The surface covered here, on tRNA dimethylallyltransferase from the Parcubacteria group, is built mostly from helices, with loops at its edges. It mixes greasy patches with many arginines and lysines, so a binder has both nonpolar surface to bury and positive charge to answer. The enzyme modifies an adenosine in certain tRNAs. No experiment informed this review: structures and binding effects alike are computational predictions.

Target sequence: MKPKIIIIQGPTASGKSAIAIKLAKEFNGFLISADSRMIYKGMDIGTNKDKGKWLANTYIVQGVEEKMIDVVQPDQEFTVDDWVTQVKKIIKEDKRLTIIVGGTGFYTQALTNNFKLPVGKNIELRAEIVQELAEKGIAFIVKKIKVIDPEIESKIDIQNPRRVIRAAEVCFQTKKPLERKVGKPLFDALQIGINFDREKLYEKINKRVDEMIKEGLVQEVEGLMKKGYSESLTAMTGIGYRQIVQYLTGKISSIDAVELIKRDTRRYAKRQITWLKRDKSINWVDTYKEAQNLLKKFV

Starting binder, a 71-residue minibinder: MSILEKIVKEFLLNFDPFDDFEAQREKQFLLDRFGKTPEDRKLIENMVEEYLEKFDEEFFDDFDDEDDFFF

Here is the predicted structure of the unmutated complex.
């Protein structure tokens, strides 16, 4: 029997956290954050972490334990593989109902599909492949792939540059024919998506950014810089942080920084929506009652 | 279309818009690798911004996450 897990999904500002917390309370569960930004210690305002309290090594939000918050320092690497590995361990070791909540769809997809993680992205190699493609054409790249995988034409659409570039990247790294591996799912997952009105979502995003400024986002970023965290660190490039760094280093005005944070947050929410709408396994709900009913039938 | 434009356009086909951290890292890589002049850097920045702005409308049916599962 595969362990049952609940995944609550939605774009930023959709209200998914409030629903997840309420479900966790009702069903005596705990939360796992699926947000690639909330893993960084000291980055609280700009990532909009749920307001909670550390009790020893346990983060408590409104009486509910939430995990995968404050996992690493801003200068430490953290990958989707790290997230999946730690979450699998958490689920194995905890008998309570697991409720995963967040907008980082590639985290939850990697967990639910349980494929061996694909050959890592190699952006230098991709750039070399793309440069050759632009100079010599798609047939040239396909010919190079055929040296490694003679059957490539039956595996991908060789007229689609996106497919050819990725196949080349994989084959040139592995030196083996392209294989599509679909792992056996380890979990029985109920995925619930929180419906939203796009215009209201964008209004909430804009207001939340103004609130972040009032709450001290500028001071939070300034404090991180004073601790020696370079603007080039992955964590420091996040929305909210990169724009305030530009302001603090004199590159843009504070007014422009705020507008860029709003724009980039709305754009990110739009991309989160695009990701979620393609997943036909998501059960979209309007209300807590609908989410509650789905969970009661599932468990 | 210049050779640089072709390179950037084709690089963007596998640009990951769903991981904001990765998107910023790959943008900076393009600037560092191909942004030899101020004009080239401006072109790259404009193309990346246009891609991110228009992604939802143009790539909805073309994006297939099954491609990320190859080993």
């Amino acid at each position: 029997m595969k362990p049952k897990i609940i995944i609550i999904q939605g774009p930023t500002a959709s209200g998914k956290s409030a629903i997840a917390i309420k479900l966790a309370k009702e069903f005596n569960g705990f939360l796992i954050s699926a947000d690639s930004r909330m893993i960084y210690k000291g980055m609280d305002i700009g990532t909009n972490k749920d307001k909670g309290k550390w009790l020893a090594n346990t983060y408590i939000v409104q009486g509910v334990e939430e995990k995968m918050i404050d996992v690493v320092q801003p200068d430490q690497e953290f990958t989707v593989d790290d997230w999946v590995t730690q979450v699998k361990k958490i689920i194995k070791e905890d008998k309570r109902l697991t409720i995963i909540v967040g907008g980082t769809g590639f985290y939850t997809q990697a967990l639910t599909n349980n494929f061996k993680l694909p050959v890592g992205k190699n952006i230098e190699l991709r750039a070399e492949i793309v440069q050759e493609l632009a100079e010599k054409g798609i047939a040239f790249i396909v010919k190079k792939i055929k040296v490694i995988d003679p059957e490539i034409e039956s595996k991908i659409d060789i007229q689609n540059p996106r497919r050819v570039i990725r196949a080349a990247e994989v084959c040139f790294q592995t030196k083996k024919p392209l294989e599509r591996k679909v792992g056996k799912p380890l979990f029985d997952a109920l995925q619930i998506g929180i419906n939203f009105d796009r215009e209201k979502l964008y209004e909430k995003i804009n207001k939340r950014v103004d609130e972040m400024i009032k709450e001290g986002l500028v001071q939070e970023v300034e404090g991180l810089m004073k601790k020696g965290y370079s603007e080039s660190l992955t964590a420091m490039t996040g929305i909210g942080y990169r724009q305030i760094v530009q302001y603090l280093t004199g590159k843009i005005s504070s007014i422009d920084a705020v507008e860029l944070i709003k724009r980039d947050t709305r754009r990110y929410a739009k991309r989160q929506i695009t990701w979620l709408k393609r997943d036909k396994s998501i059960n979209w709900v309007d209300t807590y009652k609908e989410a509650q009913n789905l969970l009661k039938k599932f468990v | 279309m210049s050779i640089l434009e072709k390179i950037v356009k084709e690089f963007l086909l596998n640009f990951d818009p769903f991981d904001d951290f990765e998107a910023q890292r790959e943008k900076q890589f393009l600037l560092d690798r191909f942004g030899k002049t101020p004009e080239d850097r401006k072109l790259i920045e404009n193309m990346v911004e246009e891609y991110l702005e228009k992604f939802d409308e143009e790539f909805f049916d073309d994006f297939d996450d099954e491609d990320d599962f190859f080993f």

In the starting model, the binder's helix 1 lay along the target's Ala127, Val130 and Ala134. Phe21, on helix 2, filled a pocket formed by the target's Ser36, Arg37, Tyr40, Thr234, Ala235 and Gly238. Acidic binder residues faced the target's Lys121, Arg242, Arg267 and Arg271, and a tail rich in phenylalanine reached toward Phe115, Leu117 and Leu178.

The first candidate carried D16Y + D65H. In the parent, loop residue Asp16 formed a salt bridge with the target's Lys121, and Asp65, on helix 4, hydrogen-bonded to Gln109. Predicted outcome: no meaningful change in affinity, so the parent stayed. Tyr16 now lay against the target's Phe106 and Trp275, while His65 touched Gln109, Trp275 and Arg278. New aromatic contacts probably offset the lost charge pairing.

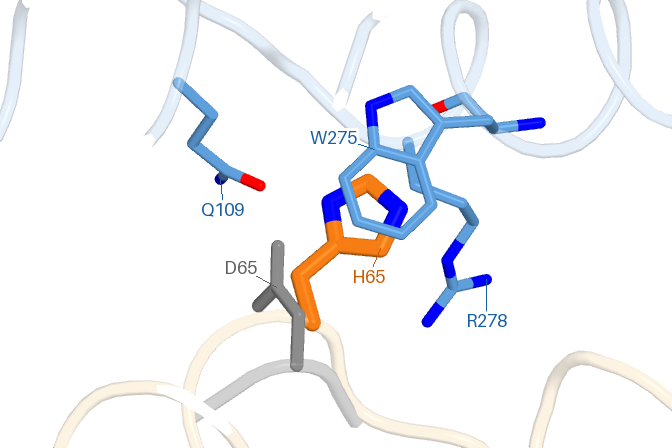
Close-up of D65H, with the old side chain gray, the new one orange, and the target's Gln109, Trp275 and Arg278 blue. The close-ups each come from a single predicted structure, whose polar contacts are dashed; a bond that most other predictions lack is treated as absent in the text.

Next came E10N + D68F. Glu10, on helix 1, touched the target's Val130 and Leu133 and hydrogen-bonded to the backbone of Ala134. Asp68, on helix 4, had only a marginal contact with Pro118. The candidate's predicted affinity for the target increased, and it became the new parent. Asn10 kept Val130 and Leu133 but lost the hydrogen bond, while Phe68 gained a contact with Trp275. An aromatic side chain beside that tryptophan is a plausible source of the gain, though the two mutations were not separated.

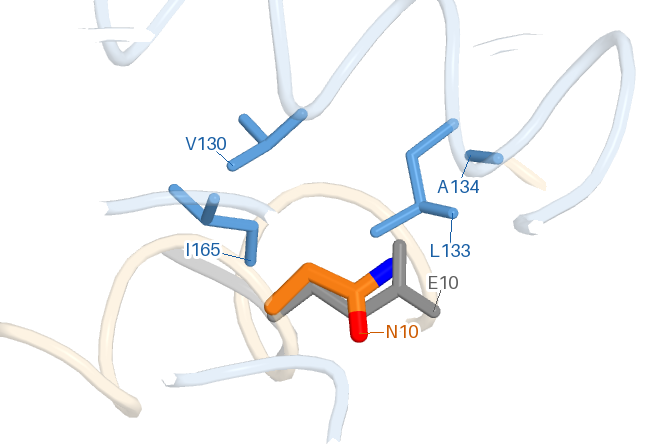
Close-up of E10N near the target's Val130, Leu133, Ala134 and Ile165.

The following candidate combined F21L + E26Q + F60I + F69I. Phe21 filled its helix 2 pocket; Glu26, on the same helix, touched Ile123 and paired with Arg126. Phe60, in a loop, lay against Thr274, Trp275 and Arg278, while Phe69, on helix 4, made only slight contact with Leu117 and Arg166. In the model, the four mutations rendered the binder less sticky toward the target, and the parent was kept. Leu21 held only Arg37 and Thr234, Gln26 kept Ile123 without the salt bridge, and residues 60 and 69 were left with marginal contacts. Lost charge pairing and lost aromatic surface could both have contributed.

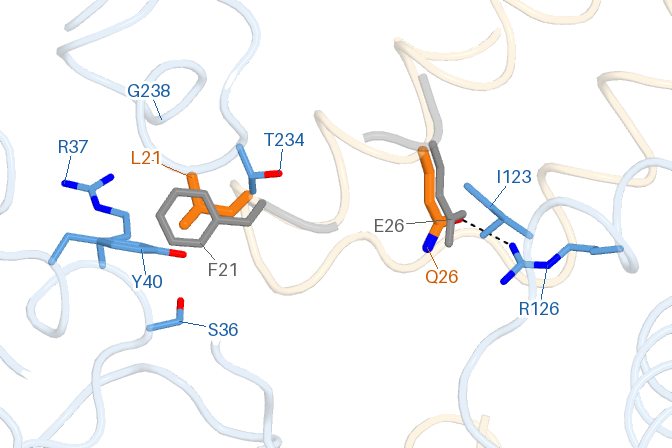
Close-up of F21L and E26Q near the target's Ser36, Arg37, Tyr40, Ile123, Arg126, Thr234 and Gly238.

F21M + E53F + E57D + F68A was tried next. Besides Phe21 in its pocket, the parent had Glu53, on helix 3, paired with Arg267, Glu57, in a loop, against Lys277, and Phe68 against Trp275. Modeling suggested that, upon these mutations, the binder lost a great deal of affinity for the target; the parent stayed. Met21 touched every residue Phe21 had, but Phe53 and Ala68 made only faint contacts, Asp57 made no lasting one, and the binder shifted its placement. The missing charge at 53 and aromatic ring at 68 are likelier contributors than the pocket, but the result cannot be divided among them.

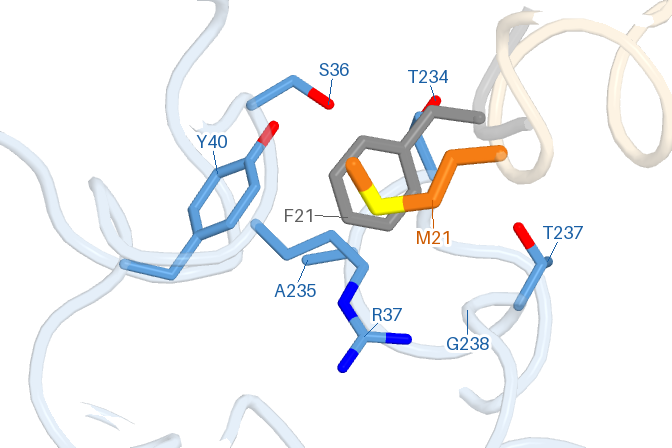
Close-up of F21M near the target's Ser36, Arg37, Tyr40, Thr234, Ala235, Thr237 and Gly238.

Then came L13A + E57A + D62N + F69N. Leu13, on helix 1, lay against the target's Pro161 and Arg162, and Glu57 against Lys277. Loop residue Asp62 paired with Arg162 and hydrogen-bonded to Asn160, while Phe69 had only slight contacts. Checked in silico, the candidate looked like a binder downgrade, and the parent was retained. Ala13 kept Arg162 but lost Pro161, Ala57 touched nothing steadily, and Asn62 and Asn69 had only weak contacts. Neutralizing Asp62 beside an arginine probably cost some of the predicted binding.

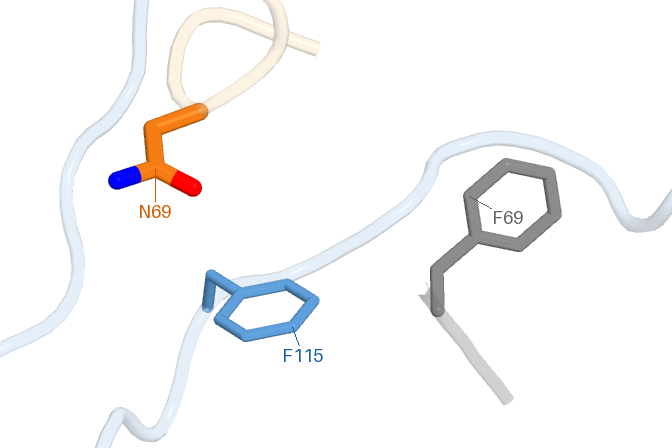
Close-up of F69N near the target's Phe115, with the old binder laid onto the new pose.

F21Q + E49Q changed the helix 2 pocket residue and Glu49, on helix 3, which formed salt bridges with the target's Arg263 and Arg267. The pair was worth a look because it was predicted to impair binding to the target, and the parent did not change. Gln21 hydrogen-bonded to the backbone of Thr234 and touched Gly238, but lost the rest of the pocket; Gln49 barely met Arg267. A neutral glutamine cannot replace a salt bridge, and a polar one probably suits the pocket less well than phenylalanine.

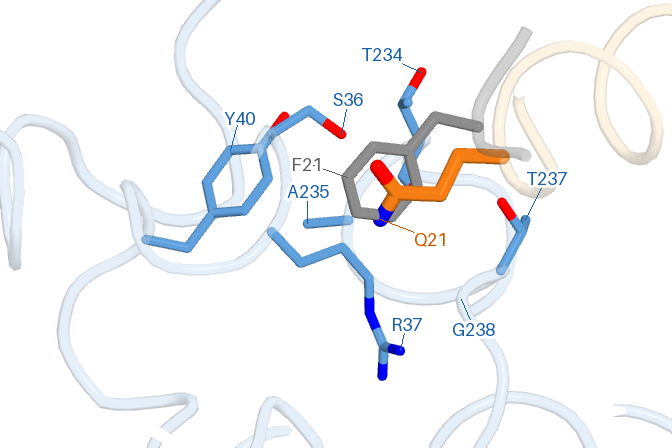
Close-up of F21Q near the target's Ser36, Arg37, Tyr40, Thr234, Ala235, Thr237 and Gly238.

The candidate after that was I7R + F21D + E26Y + L52R. Ile7, on helix 1, touched Gln131; Phe21 sat in its pocket; Glu26 met Ile123 and Arg126; and Leu52, on helix 3, lay against Arg271. Predicted outcome: a large loss of affinity, leaving the parent in place. The model gave no trustworthy placement for this binder, so new contacts cannot be read. One likely problem is L52R, which would bring a positive charge toward Arg271.

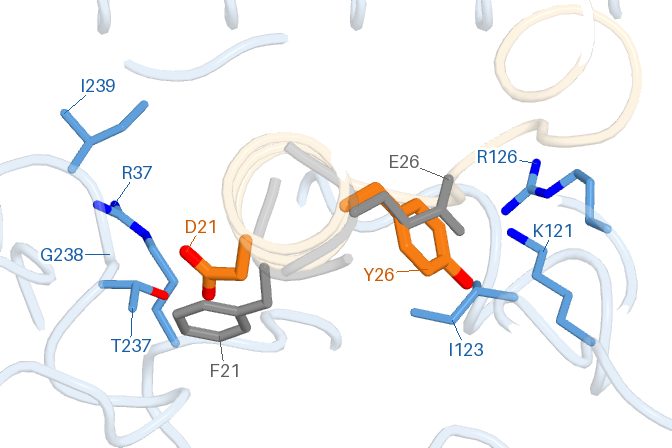
Close-up of F21D and E26Y near the target's Arg37, Lys121, Ile123, Arg126, Thr237, Gly238 and Ile239, with the variant laid onto the earlier design's pose.

L13W + D19S + D20S + R33E followed. Leu13 touched Pro161 and Arg162, and loop residue Asp19 touched Phe106. Asp20, at the start of helix 2, paired with Arg242 and Arg271 and lay against Ile239 and Tyr268. Arg33, farther along that helix, grazed a surface including Glu124 and Glu128. The candidate's predicted affinity for the target decreased sharply, and the parent stayed. Again no placement was reliable enough to show new contacts. Removing Asp20's charge between two arginines is a reasonable suspect, but not an isolated one.

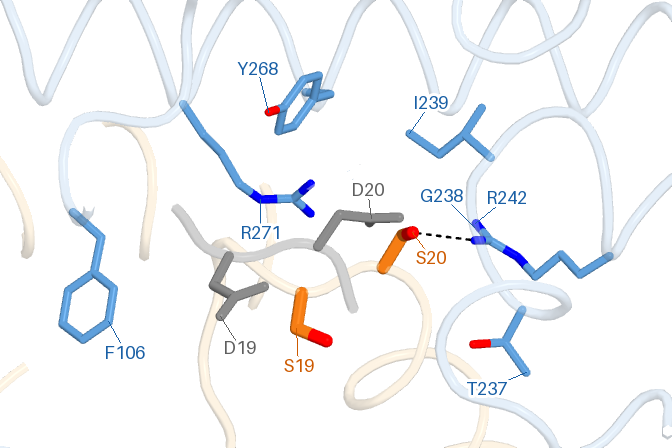
Close-up of D20S and D19S near the target's Phe106, Thr237, Gly238, Ile239, Arg242, Tyr268 and Arg271.

The next set was D19E + E26I + D65E + E66K. Asp19 touched Phe106, Glu26 met Ile123 and Arg126, Asp65 lay against Phe115, and Glu66, on helix 4, paired with Arg180. In the model, this set made the binder less sticky toward the target, so the parent was kept. Glu19 hydrogen-bonded to Ser36, and Glu65 gained Gln109 and Trp275, but Ile26 and Lys66 had only faint contacts. Reversing the charge at 66 near an arginine probably hurt, as may have losing the Glu26 salt bridge.

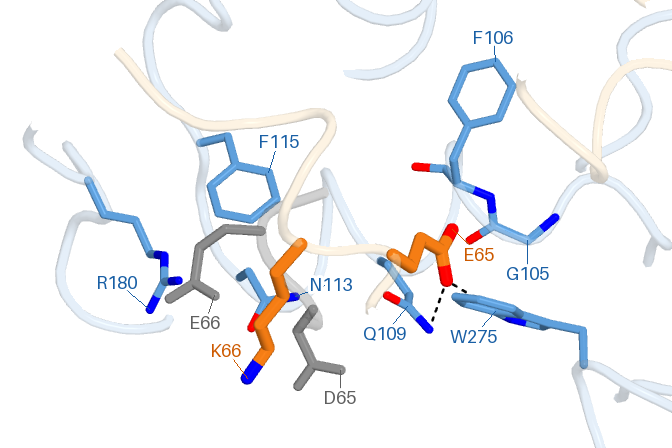
Close-up of D65E and E66K near the target's Gly105, Phe106, Gln109, Asn113, Phe115, Arg180 and Trp275.

L13Y + F29M altered two nonpolar contacts. Leu13 touched Pro161 and Arg162, while Phe29, on helix 2, lay against Ile123, Glu124 and Ala127. Modeling suggested that, upon these mutations, the binder retained its affinity for the target, and the parent remained. Tyr13 added Ile165 and a backbone hydrogen bond to Arg162; Met29 kept Ile123 and Ala127. Both replacements still covered nonpolar surface, which may explain the small effect.

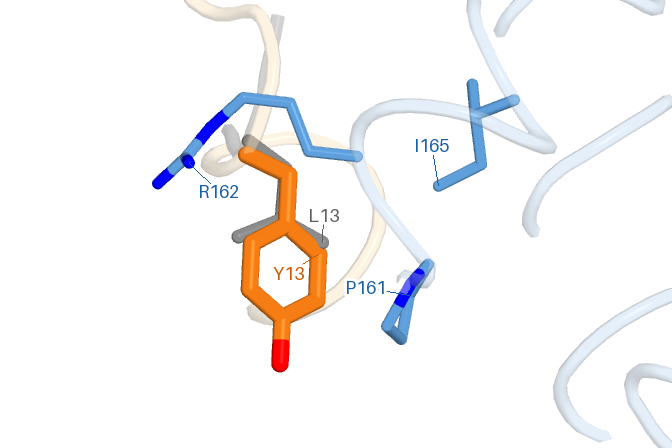
Close-up of L13Y near the target's Pro161, Arg162 and Ile165.

Next was F11W + L13Q + N14W + L52Y. Phe11, on helix 1, touched Arg126, Ala127 and Val130; Leu13 touched Pro161 and Arg162. Asn14, nearby, made a backbone hydrogen bond to Arg126 and a side-chain one to the backbone of Arg162, while Leu52 lay against Arg271. Checked in silico, it looked like a binder downgrade, and the parent stayed. Trp11 exchanged Val130 for Ile123, Gln13 and Trp14 both reached Ile165, and Tyr52 kept Arg271. Trp14 lost the backbone hydrogen bond to Arg126, but the contacts do not clearly explain the result.

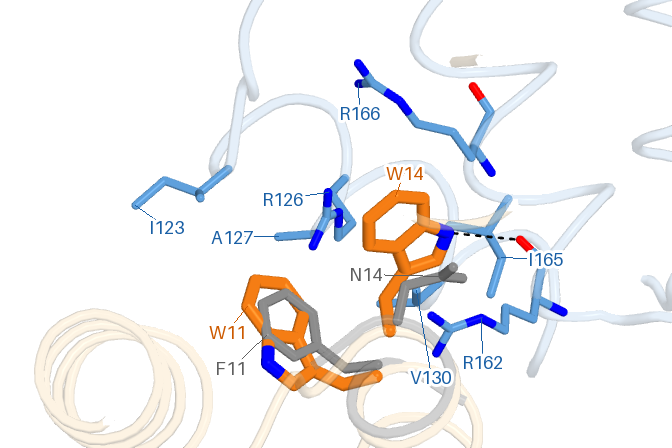
Close-up of N14W and F11W near the target's Ile123, Arg126, Ala127, Val130, Arg162, Ile165 and Arg166.

N10I + F21L + F29V + D56E came next. Asn10 touched Val130 and Leu133, Phe21 filled its pocket, Phe29 met Ile123, Glu124 and Ala127, and Asp56, on helix 3, only brushed Thr274. The combination was worth a look because it was predicted to improve binding to the target, and it became the parent. Ile10 added Ala134; Leu21 kept Arg37, Thr234 and Ala235; Val29 kept Ile123 and Glu124. Glu56 formed salt bridges with Arg267 and Arg271. The longer acidic side chain probably helped it engage those arginines, but no single mutation can claim the gain.

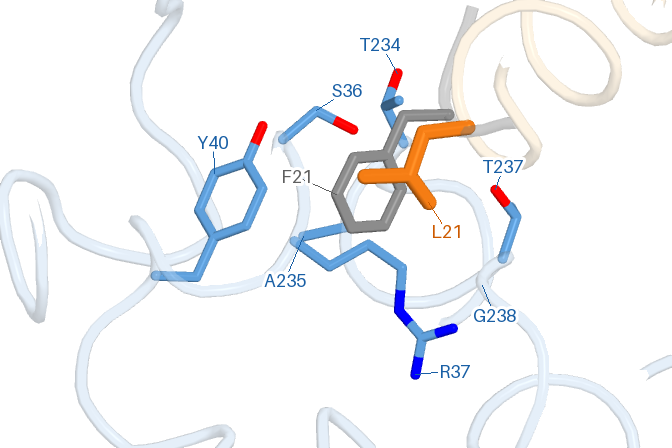
Close-up of F21L near the target's Ser36, Arg37, Tyr40, Thr234, Ala235, Thr237 and Gly238.

From that parent came I7W + N14D + F55D + F71V. Ile7 touched Gln131, and Asn14 held Arg126 and Arg162. Phe55, on helix 3, lay against Arg271 with a backbone hydrogen bond to Thr274, while Phe71, at the tail, covered Arg166, Ala167 and Leu178. Predicted outcome: a large loss of affinity, so the parent was unchanged. Trp7 kept Gln131, Asp14 paired with three arginines but lay near Glu169, Asp55 paired with Lys270, and Val71 moved to Leu117 and Lys121. The new salt bridges evidently did not make up for the losses in the model, perhaps because two aromatic contacts were gone.

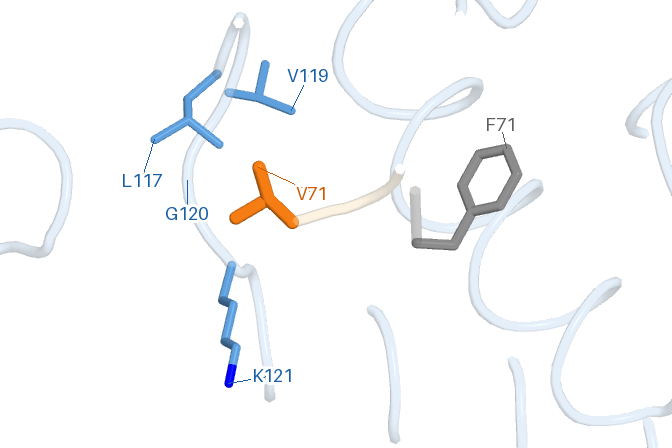
Close-up of F71V near the target's Leu117, Val119, Gly120 and Lys121, with the old binder laid onto the new pose.

P17D + F71E was then tested. Pro17, in the loop after helix 1, made a backbone hydrogen bond to Arg271, and Phe71 covered Arg166, Ala167 and Leu178. The candidate's predicted affinity for the target decreased, and the parent was retained. Asp17 kept the hydrogen bond and also touched Arg271, whereas Glu71 had no lasting contact. Swapping a greasy ring for a charged side chain probably cost the contact with Ala167 and Leu178.

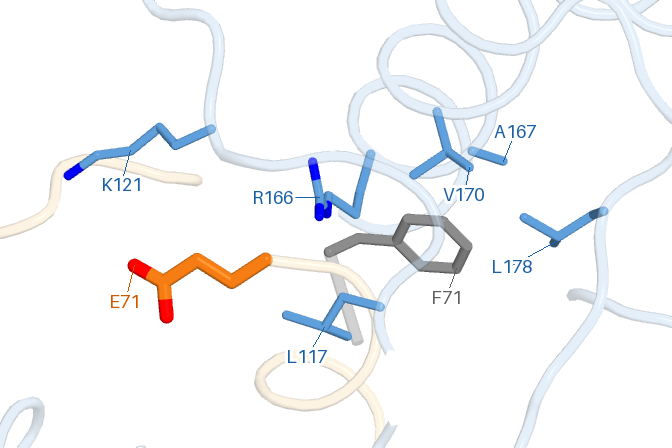
Close-up of F71E near the target's Leu117, Lys121, Arg166, Ala167, Val170 and Leu178.

The best design was therefore the parent carrying E10I, F21L, F29V, D56E and D68F relative to the start. It was predicted to bind far better than the starting binder, with a confidently modeled interface.

Best design: MSILEKIVKIFLLNFDPFDDLEAQREKQVLLDRFGKTPEDRKLIENMVEEYLEKFEEEFFDDFDDEDFFFF

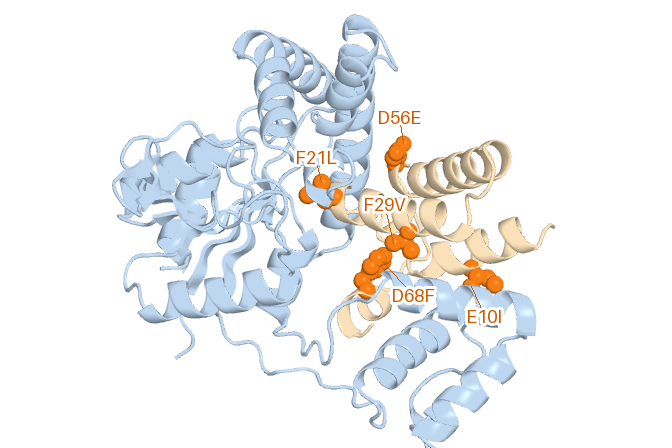
The whole final complex, with the target pale blue, the binder pale orange, and the side chains that differ from the start shown as orange spheres.

For this target, the predictions favor a greasy helix 1 and helix 2 framed by acidic residues. Position 10 suited isoleucine against Val130, Leu133 and Ala134. Position 13 accepted leucine or tyrosine, while alanine, glutamine and tryptophan appeared only in losing combinations. At 21, phenylalanine and leucine both served in parents; glutamine and aspartate came with losses, so a nonpolar side chain is the safer choice. Position 29 tolerated phenylalanine, methionine and valine. Phenylalanine is favored at 55 and 71, where every replacement tried accompanied a loss, though always alongside other mutations.

Acidic side chains are favored at 20, 26, 49, 56 and 66, facing the target's arginines and lysines. The evidence for each is shared with neighboring mutations, and Asp16 proved replaceable by tyrosine in a neutral pair. Asn14 is best left alone, since both tryptophan and aspartate came with losses there. The main things to avoid are positive charge at 52 or 66, neutral substitutes for the acidic residues facing arginines, and charge at the tail's greasy contact. New salt bridges should not be assumed to repay lost nonpolar surface.